# Binder Meets Iron-Binding Protein: One Interface, Change by Change

The target is the ferric iron ABC transporter, iron-binding protein, from Vibrio.

Target sequence: MCFNEAVAKQLDLPKPTSWEDLTNPVYQGHIAMPNPASSGTGYMQVSAWLQNMGEDKGWDYMADLHKNIAHYTHSGSKPCVQAGMGEVAIGISMASRGAKLKTQGAPLAVITPEGIGWESEAVG

Starting binder, a 64-residue minibinder: PNFEAFLAQFGGDGDADLDDPDQDRAFARFLRPYYRERGMTDAQTFRLLRRIRRYFRRLVPDAQ

Predicted complex (target, then binder):
């Protein structure tokens, strides 16, 4: 995920250390994520949560996360771009997307929570 | 199969657009072996795909 440290400082938002941290109500209206119905990246992220949390916890997690989502994007590239621009504090994305924007000067921390699905396997 | 490597073939945005029938079909072909390596049958994979799509289409109702 992409975390805008400047926006978070202004809003007094804690830096998340896990995917489950994103269900904290403090993040309400501060998260963008790709719509899993239109985005392969969005789909794979939801699939990873279900595989790692199990179906019962994973579906409950997504219901709780939805309370904090500002909007769902059509494509997987937009959440991290929007976080870099300061439109949201958090963009759910692939780690490579955030790393690229960070090297271009965006005030982003790239957070890859440990032990989570395909994203943990793809960390290079 | 590596998901990032699979996405690289879609150029531009670097994501699979599931509203494009050709990209949706390519994504479905990727999902079968990807989930087989993780212990899922094809039936389980397609059930999961439909369940996730239905859930989020209901959750985000505006012409997605």
């Amino acid at each position: 995920m992409c975390f805008n440290e400047a926006v978070a400082k202004q809003l007094d938002l804690p830096k998340p250390t896990s995917w489950e941290d994103l269900t904290n109500p403090v993040y309400q209206g501060h998260i963008a994520m790709p719509n899993p119905a239109s985005s392969g990246t969005g789909y794979m992220q939801v699939s990873a949560w279900l595989q790692n949390m199990g179906e019962d916890k994973g579906w409950d997690y997504m219901a709780d996360l939805h309370k904090n989502i500002a909007h769902y994007t059509h494509s997987g590239s937009k959440p991290c771009v929007q976080a870099g621009m300061g439109e949201v504090a958090i963009g759910i994305s692939m780690a490579s997307r955030g790393a690229k924007l960070k090297t271009q000067g965006a005030p982003l921390a790239v957070i890859t929570p440990e032990g989570i699905g395909w994203e943990s396997e793809a960390v290079g | 199969p590596n998901f990032e490597a699979f996405l690289a073939q879609f150029g531009g945005d670097g994501d699979a657009d599931l509203d494009d029938p050709d990209q949706d079909r390519a994504f479905a072909r990727f999902l079968r072996p990807y989930y087989r390596e993780r212990g899922m049958t094809d039936a389980q994979t397609f059930r999961l795909l439909r369940r996730i799509r239905r859930y989020f289409r209901r959750l985000v109702p505006d012409a997605q």

Every structure and every verdict below is a computer model's opinion of the interface; nothing here has been measured in a lab.

## Helices 2 and 3 over Y43

The first variant is Y35F+I52P. In the parent, meaning the best design so far, Y35 on the binder's helix 2 lies against the target's Y43 and hydrogen-bonds to its S47. I52, on helix 3, sits among the target's Y43, V46, L50 and W59. Is predicted binding better or worse with both mutations?

Prediction: Far worse, so the parent stays. The model no longer places either residue with confidence. Proline disrupts helices, and position 52 is inside one, so I52P is the likelier culprit, though the pair is not separated.

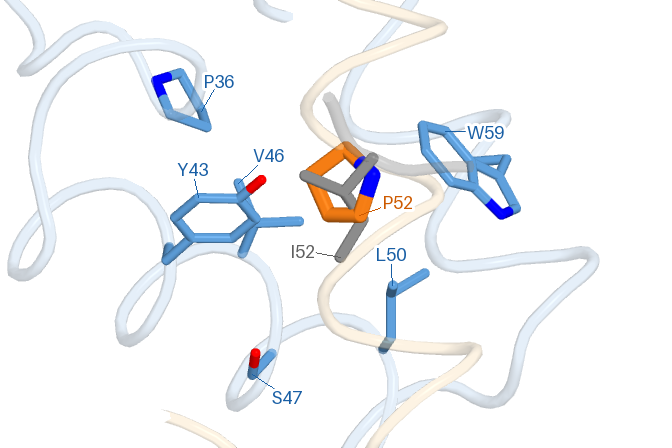
Close-up of I52P, with the old side chain gray, the new one orange and target residues including Y43, V46, L50 and W59 blue. Each close-up shows one of several predicted models, with close polar atoms joined by dashes; the text follows the consensus of the predictions, so the two can differ.

## The edges: M94, S96 and W59

The next variant is E4D+Y55F. On helix 1, the parent's E4 rests on the target's M94 and hydrogen-bonds to S96. On helix 3, Y55 lies against the target's W59. How does this variant compare with the parent?

Prediction: It binds worse, and the parent stays. D4 has only a faint contact with S96 and none listed with M94, while F55 keeps W59 and adds M62 and A63. Aspartate's shorter side chain probably costs reach at position 4, but the pair leaves the blame unsettled.

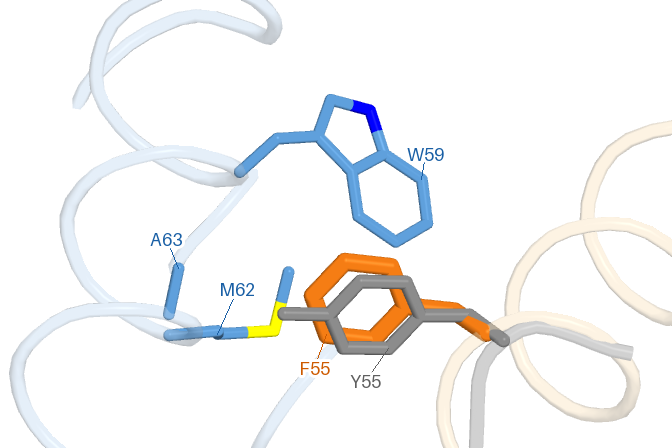
Close-up of Y55F beside the target's W59, M62 and A63.

Now take E4M+D19N+R51N. E4 has the contacts just described. D19, in the loop before helix 2, lies against the target's H74. R51, on helix 3, forms a salt bridge with the target's E55 and covers W59. What do the three mutations do to binding?

Prediction: Nothing notable; binding holds steady, and the parent is kept. M4 still covers M94 but loses the S96 hydrogen bond. N19 stays on H74, and N51 gives up the salt bridge, keeping only a light touch on W59. Perhaps those polar links contribute little, or perhaps losses and gains cancel.

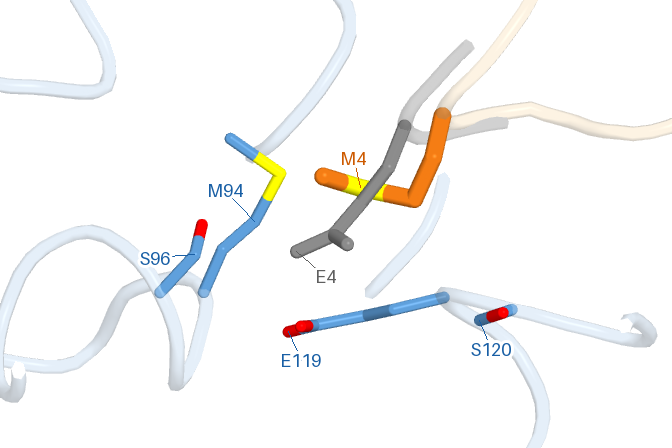
Close-up of E4M near the target's M94, S96, E119 and S120.

## Helix 2 near W118, helix 3 near S47

In Y34L+Y35F, both mutations are on helix 2. The parent's Y34 sits against the target's M44 and W118; its neighbor Y35 contacts Y43 and hydrogen-bonds to S47. Is binding better or worse?

Prediction: Worse, and the parent stays. L34 keeps W118 but loses M44. F35 shifts to M44, S47 and W118, leaving Y43. Nearby, the binder's E4 comes close to the target's E119, a like charge. Phenylalanine has no hydroxyl, so losing the hydrogen bond to S47 may be part of the cost.

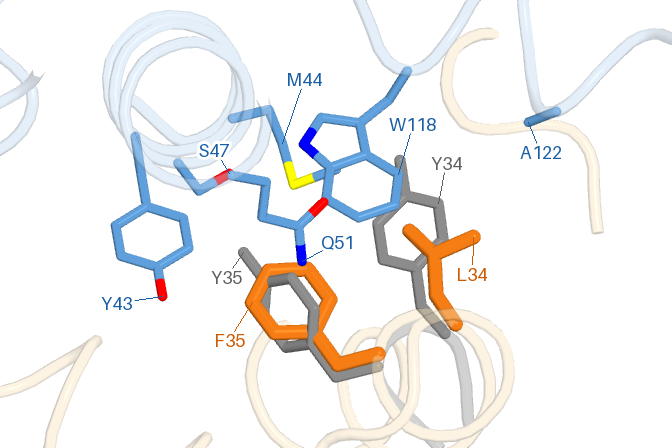
Close-up of Y35F and Y34L among the target's Y43, M44, S47, Q51, W118 and A122.

The variant L48E+R53L+R57E changes helix 3 alone. In the parent, L48 lightly touches the target's Y43, S47 and L50. R53 lies against the target's A37, which R57 only grazes. How does the variant compare with the parent?

Prediction: It binds far worse, and the parent stays. None of the three new residues is placed with confidence. Together they make the helix much more negative, and L48E puts a charge near greasy Y43 and L50. Either could hurt, but the variant cannot say which mutation matters most.

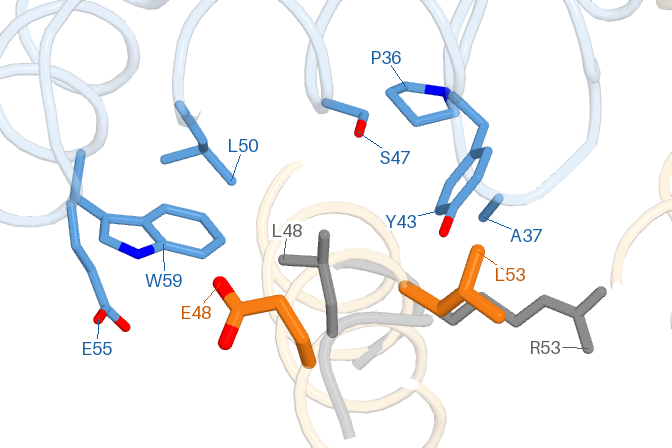
Close-up of L48E and R53L near target residues including A37, Y43, S47, L50 and E55.

Next comes A16V+L48Q. A16, in the loop before helix 2, shares a backbone-to-backbone hydrogen bond with the target's G40. L48 has the light contacts already described. What does the pair do to binding?

Prediction: It strengthens binding, so A16V and L48Q are carried into the new parent. V16 keeps the backbone bond, and Q48 now hydrogen-bonds to the target's Y43 and S47. Those polar contacts are a plausible source of the gain, but the two mutations arrive together and the credit stays shared.

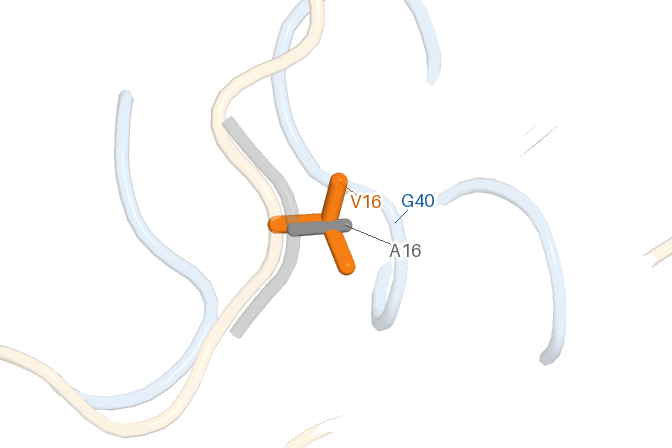
Close-up of A16V beside the target's G40.

## Helix 1 and the M44 side

F3H+L7V changes two greasy residues on helix 1. The parent's F3 reaches the target's G40, T41, M44 and M94, and L7 also covers M94. Is binding better or worse?

Prediction: Worse; the parent stays. H3 moves to the target's W118, E119 and A122, and V7 has only a slight contact with M94. The binder's E4 loses its bond to S96, and D13 loses its bonds to S75 and S77, although R38 gains a salt bridge with E121. Histidine is more polar than phenylalanine and probably suits the methionines less well.

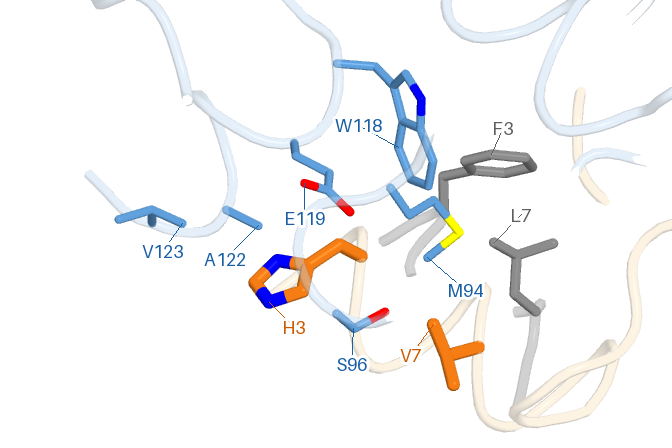
Close-up of F3H and L7V, with the old binder laid onto the new pose, near target residues including M94, W118, E119 and A122.

In Y34F+Q44E, Y34 on helix 2 rests on the target's M44, while Q44, at the start of helix 3, has no steady contact with the target. How does this variant compare with the parent?

Prediction: The two bind comparably, and the parent is kept. F34 still covers M44, E44 still touches nothing steadily, and the binder's R38 gains a salt bridge with the target's E121. Y34's hydroxyl makes no modelled hydrogen bond to the target, which may be why it can go without penalty.

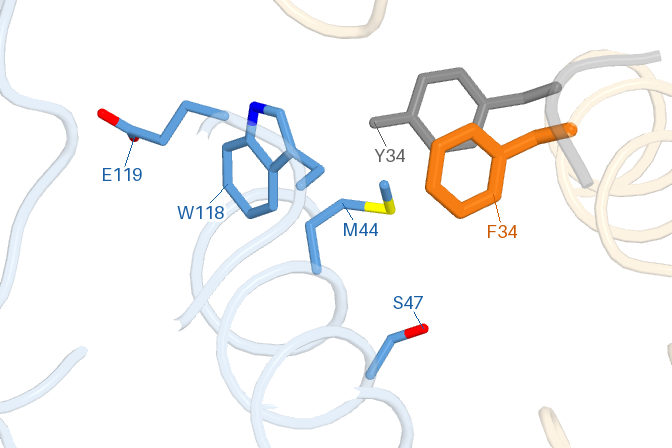
Close-up of Y34F near the target's M44, S47, W118 and E119.

## Helix 3 in its greasy pocket

E4R+I52R brings in two arginines. E4 touches the target's M94 and hydrogen-bonds to S96; I52 fills the space between Y43, V46, L50 and W59. What does the variant do to binding?

Prediction: It weakens binding greatly, and the parent stays. R4 keeps M94 but not the S96 bond. R52 even gains a hydrogen bond to S47 and a salt bridge with E55, yet it loses V46, and the binder's Y35 gives up its own bond to S47. Placing a charge in a greasy pocket is a likely cost that the new polar links do not repay.

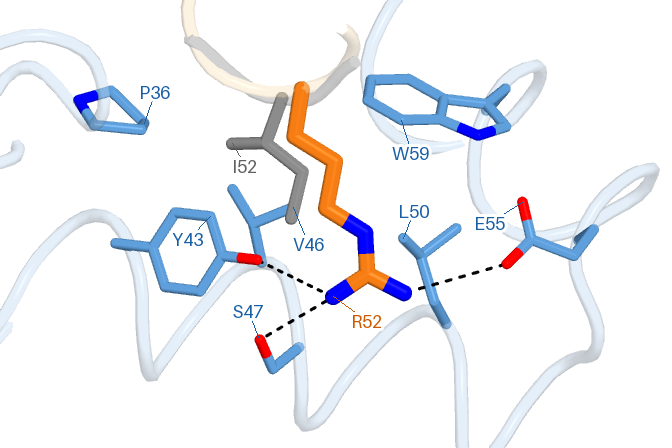
Close-up of I52R among target residues including Y43, V46, S47, L50, E55 and W59.

Y34F+F56L pairs a helix 2 mutation with one on helix 3. Y34 rests on the target's M44. F56 is wedged among P36, V46, M62 and Y72. Is binding better or worse?

Prediction: Far worse, and the parent stays. L56 keeps only P36. F34 leaves M44 for faint contacts with S47 and Q51, and the binder's D17 and D19 both lose H74. Since Y34F is harmless alongside Q44E, suspicion falls on F56L: leucine is smaller than phenylalanine and probably leaves the pocket underfilled.

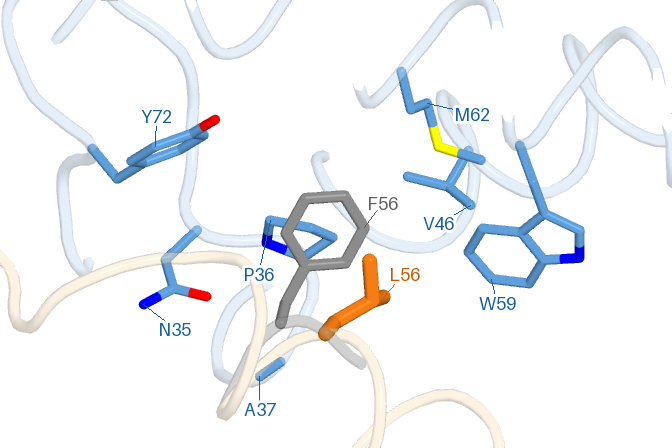
Close-up of F56L near target residues including P36, V46, M62 and Y72.

## Around G40 and R97

F27Y+Q48K touches helices 2 and 3. F27 lies over the target's G40, Y43 and M44, and Q48 hydrogen-bonds to Y43 and S47. How does this variant compare with the parent?

Prediction: It binds worse, and the parent stays. Y27 gains a hydrogen bond to the backbone of G40 but loses M44. K48 rests on S47 without either former hydrogen bond. The binder's F30 also loses M44. A more polar ring may suit this greasy patch less well, though Q48K could share the blame.

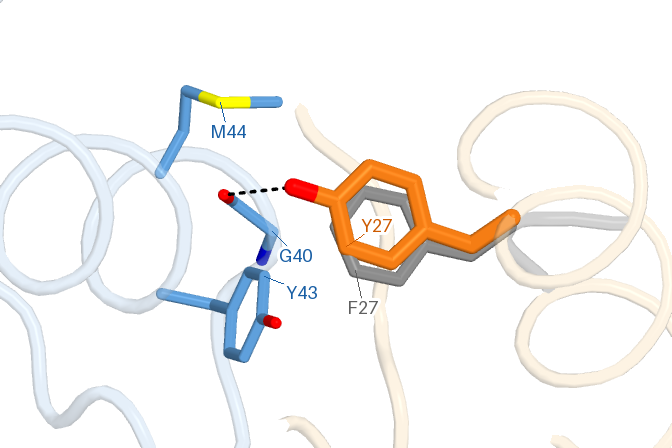
Close-up of F27Y over the target's G40, Y43 and M44.

In D13L+Y55M, D13 belongs to the loop after helix 1. Its side chain hydrogen-bonds to the target's S75 and S77, and its backbone to R97. Y55, on helix 3, covers W59. What do these mutations do to binding?

Prediction: They weaken it greatly, and the parent stays. L13 has just a slight contact with R97, while M55 still covers W59. Leucine can neither replace the side-chain hydrogen bonds nor offer a negative charge to R97, so D13L looks the more costly mutation, though it is not tested alone.

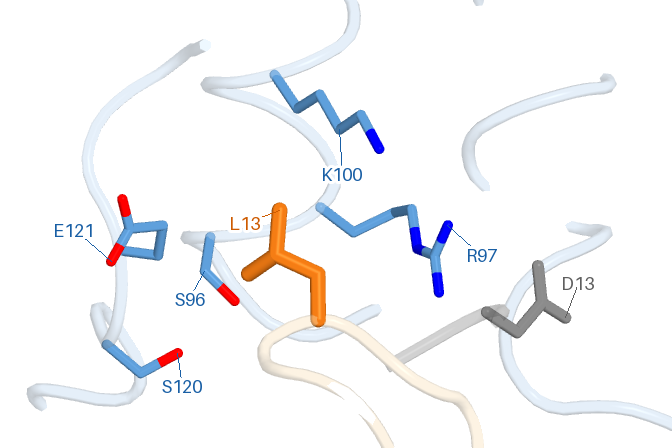
Close-up of D13L, with the old binder laid onto the new pose, near the target's S96, R97, K100, S120 and E121.

## Y43 and M44 from both helices

L31Y+I52M alters two residues that face the target's Y43. L31, on helix 2, touches Y43 alone; I52, on helix 3, also meets V46, L50 and W59. Is binding better or worse?

Prediction: Far worse, so the parent stays. Y31 has no steady contact with the target. M52 holds Y43, V46 and W59 and adds S47, but drops L50. Tyrosine is bulkier and more polar than leucine, which may not suit position 31, but the contacts alone hardly account for so large a drop.

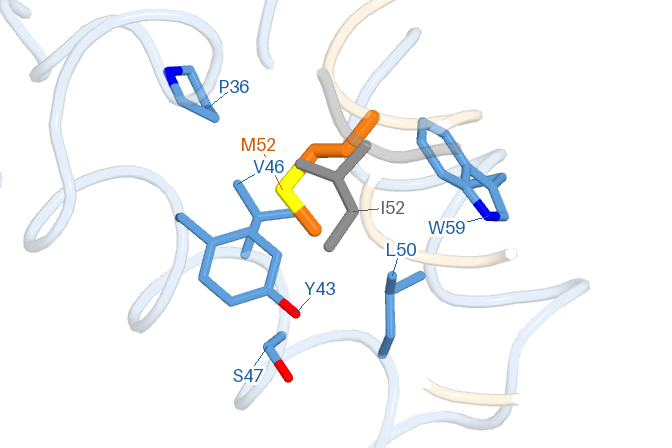
Close-up of I52M among target residues including Y43, V46, S47, L50 and W59.

The variant V16P+Y34E+Y35F spans the loop and helix 2. V16 shares its backbone bond with the target's G40, Y34 covers M44, and Y35 hydrogen-bonds to S47. How does it compare with the parent?

Prediction: It binds far worse, and the parent stays. P16 keeps the backbone bond and lies against G40. E34 loses the target altogether, and F35 contacts Y43 and W118 without the bond to S47. A charged glutamate is a poor match for M44, and the missing hydroxyl at 35 may add to the damage.

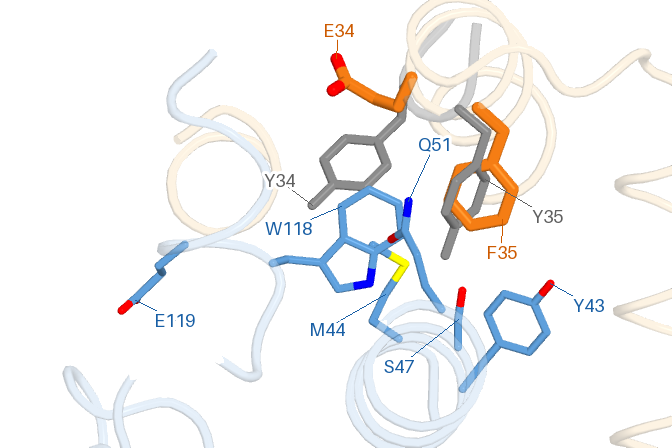
Close-up of Y35F and Y34E near target residues including Y43, M44, S47 and W118.

## The loop beside H74 and G76

D17A+Y34S shortens two side chains. D17, in the loop before helix 2, hydrogen-bonds to the target's H74 and lies against it; Y34 covers M44. What does the variant do to binding?

Prediction: It weakens binding, and the parent stays. A17 has only a faint contact with S38, and S34 has no steady contact at all. The binder's D19 now hydrogen-bonds to H74, perhaps making up for part of the loss. Serine is probably too small and too polar to cover M44.

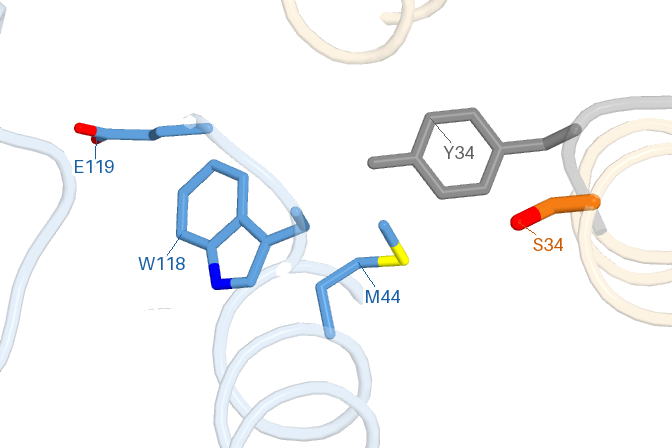
Close-up of Y34S near the target's M44, W118 and E119.

With D15Q+L49H, the loop and helix 3 change together. D15's side chain hydrogen-bonds to the target's S39 and T41, and to the backbone of T41 and G76. L49 contacts Y43 and also gives it a backbone hydrogen bond. Is binding better or worse?

Prediction: Worse; the parent stays. Q15 reaches the backbone of G76 and S77 but loses S39 and T41. H49 keeps both of its links to Y43. The lost bonds make D15Q the likelier problem, since glutamine is longer and lacks aspartate's charge.

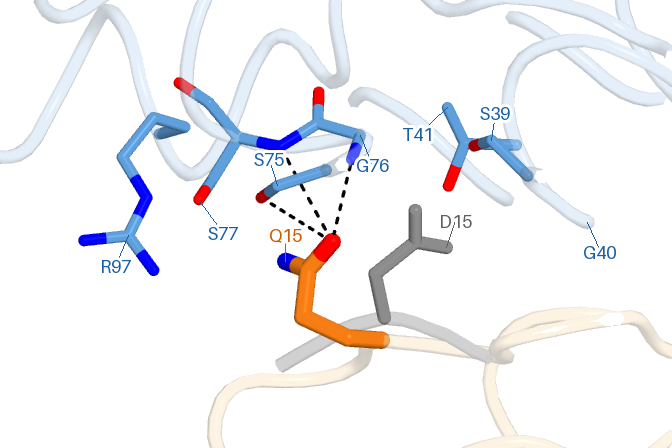
Close-up of D15Q near target residues including S39, T41, G76 and S77.

## From the loop to the back of helix 3

V16A+P33V+Q48L restores the starting residues at 16 and 48 and changes P33, a helix 2 residue without steady target contact. V16 has its backbone bond to the target's G40, and Q48 its hydrogen bonds to Y43 and S47. How does the variant compare with the parent?

Prediction: It binds comparably, and the parent is kept. A16 retains the backbone bond, V33 touches nothing steadily, and L48 has light contacts with Y43, S47, L50 and E55. So Q48's hydrogen bonds are not clearly essential, unless P33V makes up for their loss.

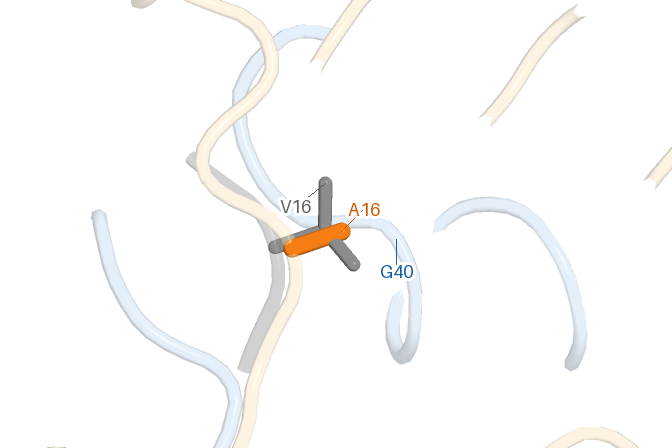
Close-up of V16A beside the target's G40.

For G12D+R32I+Y34F, neither G12, in the loop after helix 1, nor R32, on helix 2, has steady contact with the target. Y34 covers M44. What do the three mutations do to binding?

Prediction: They strengthen it, and all three join the new parent. D12 comes lightly near the target's R97 and K100, and F34 covers both M44 and W118. D13 trades its bonds to S75 and S77 for a salt bridge with R97. Added negative charge facing R97 and K100 is a reasonable explanation, but no single mutation can claim the gain.

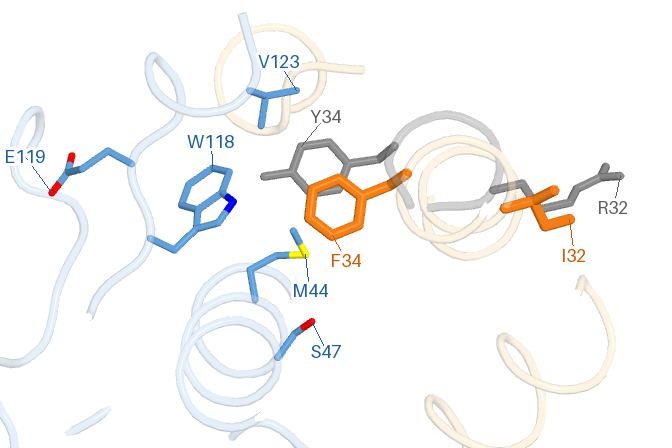
Close-up of Y34F and R32I near the target's M44, S47, W118, E119 and V123.

In D17N+P61R, D17 lies against the target's H74, while P61, near the end of helix 3, has no steady contact. Is binding better or worse?

Prediction: Better, and both mutations are carried forward. N17 has only light contacts with S38 and H74, and R61 touches nothing steadily. F3 loses W118, and D13 loses its salt bridge with R97. The contacts do not explain this gain.

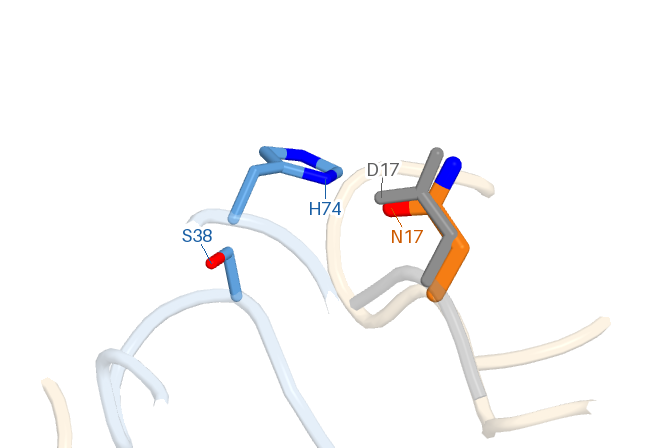
Close-up of D17N near the target's S38 and H74.

## The whole interface

This last parent is the best design overall, with predicted binding far better than the start. It carries G12D, A16V, D17N, R32I, Y34F, L48Q and P61R.

Final binder: PNFEAFLAQFGDDGDVNLDDPDQDRAFARFLIPFYRERGMTDAQTFRQLRRIRRYFRRLVRDAQ

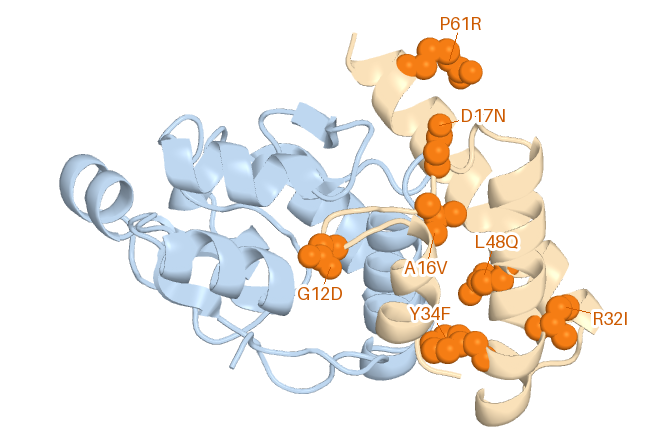
The whole final complex, with the target pale blue, the binder pale orange and the side chains that differ from the start shown as orange spheres.

## What this target wants from a binder

The predictions favor a greasy core with polar contacts around it. On helix 3, I52 should stay a medium-sized, uncharged side chain suited to a helix: proline, arginine and methionine there all appear in variants that fare far worse. F56 seems to need its full aromatic size against P36, V46, M62 and Y72. On helix 2, F27 and L31 are best left greasy, and position 34 wants an aromatic ring over M44; phenylalanine serves as well as tyrosine, while leucine, serine and glutamate come with losses. Y35 looks worth keeping for its hydrogen bond to S47, since every variant with Y35F does worse, though always in company.

On helix 1, F3 and L7 favor greasy contact with M44 and M94. Position 4 is more tolerant: methionine is accepted within a neutral variant, so the bond to S96 seems optional.

In the loop, D15 is best kept as aspartate for S39, T41 and G76. D13 also favors aspartate near the positive R97, even though its exact contacts shift. Position 17 accepts asparagine, and position 16 accepts valine or alanine, with the backbone bond to G40 kept in both cases.

What to avoid is a charge buried against Y43, V46 and L50, a proline within helix 3, or a small side chain where a ring fills space. A new hydrogen bond or salt bridge does not make up for lost greasy contact in I52R's variant. Because the mutations always come in groups, these remain leanings, and the gains that the contacts cannot explain are reason to hold them loosely.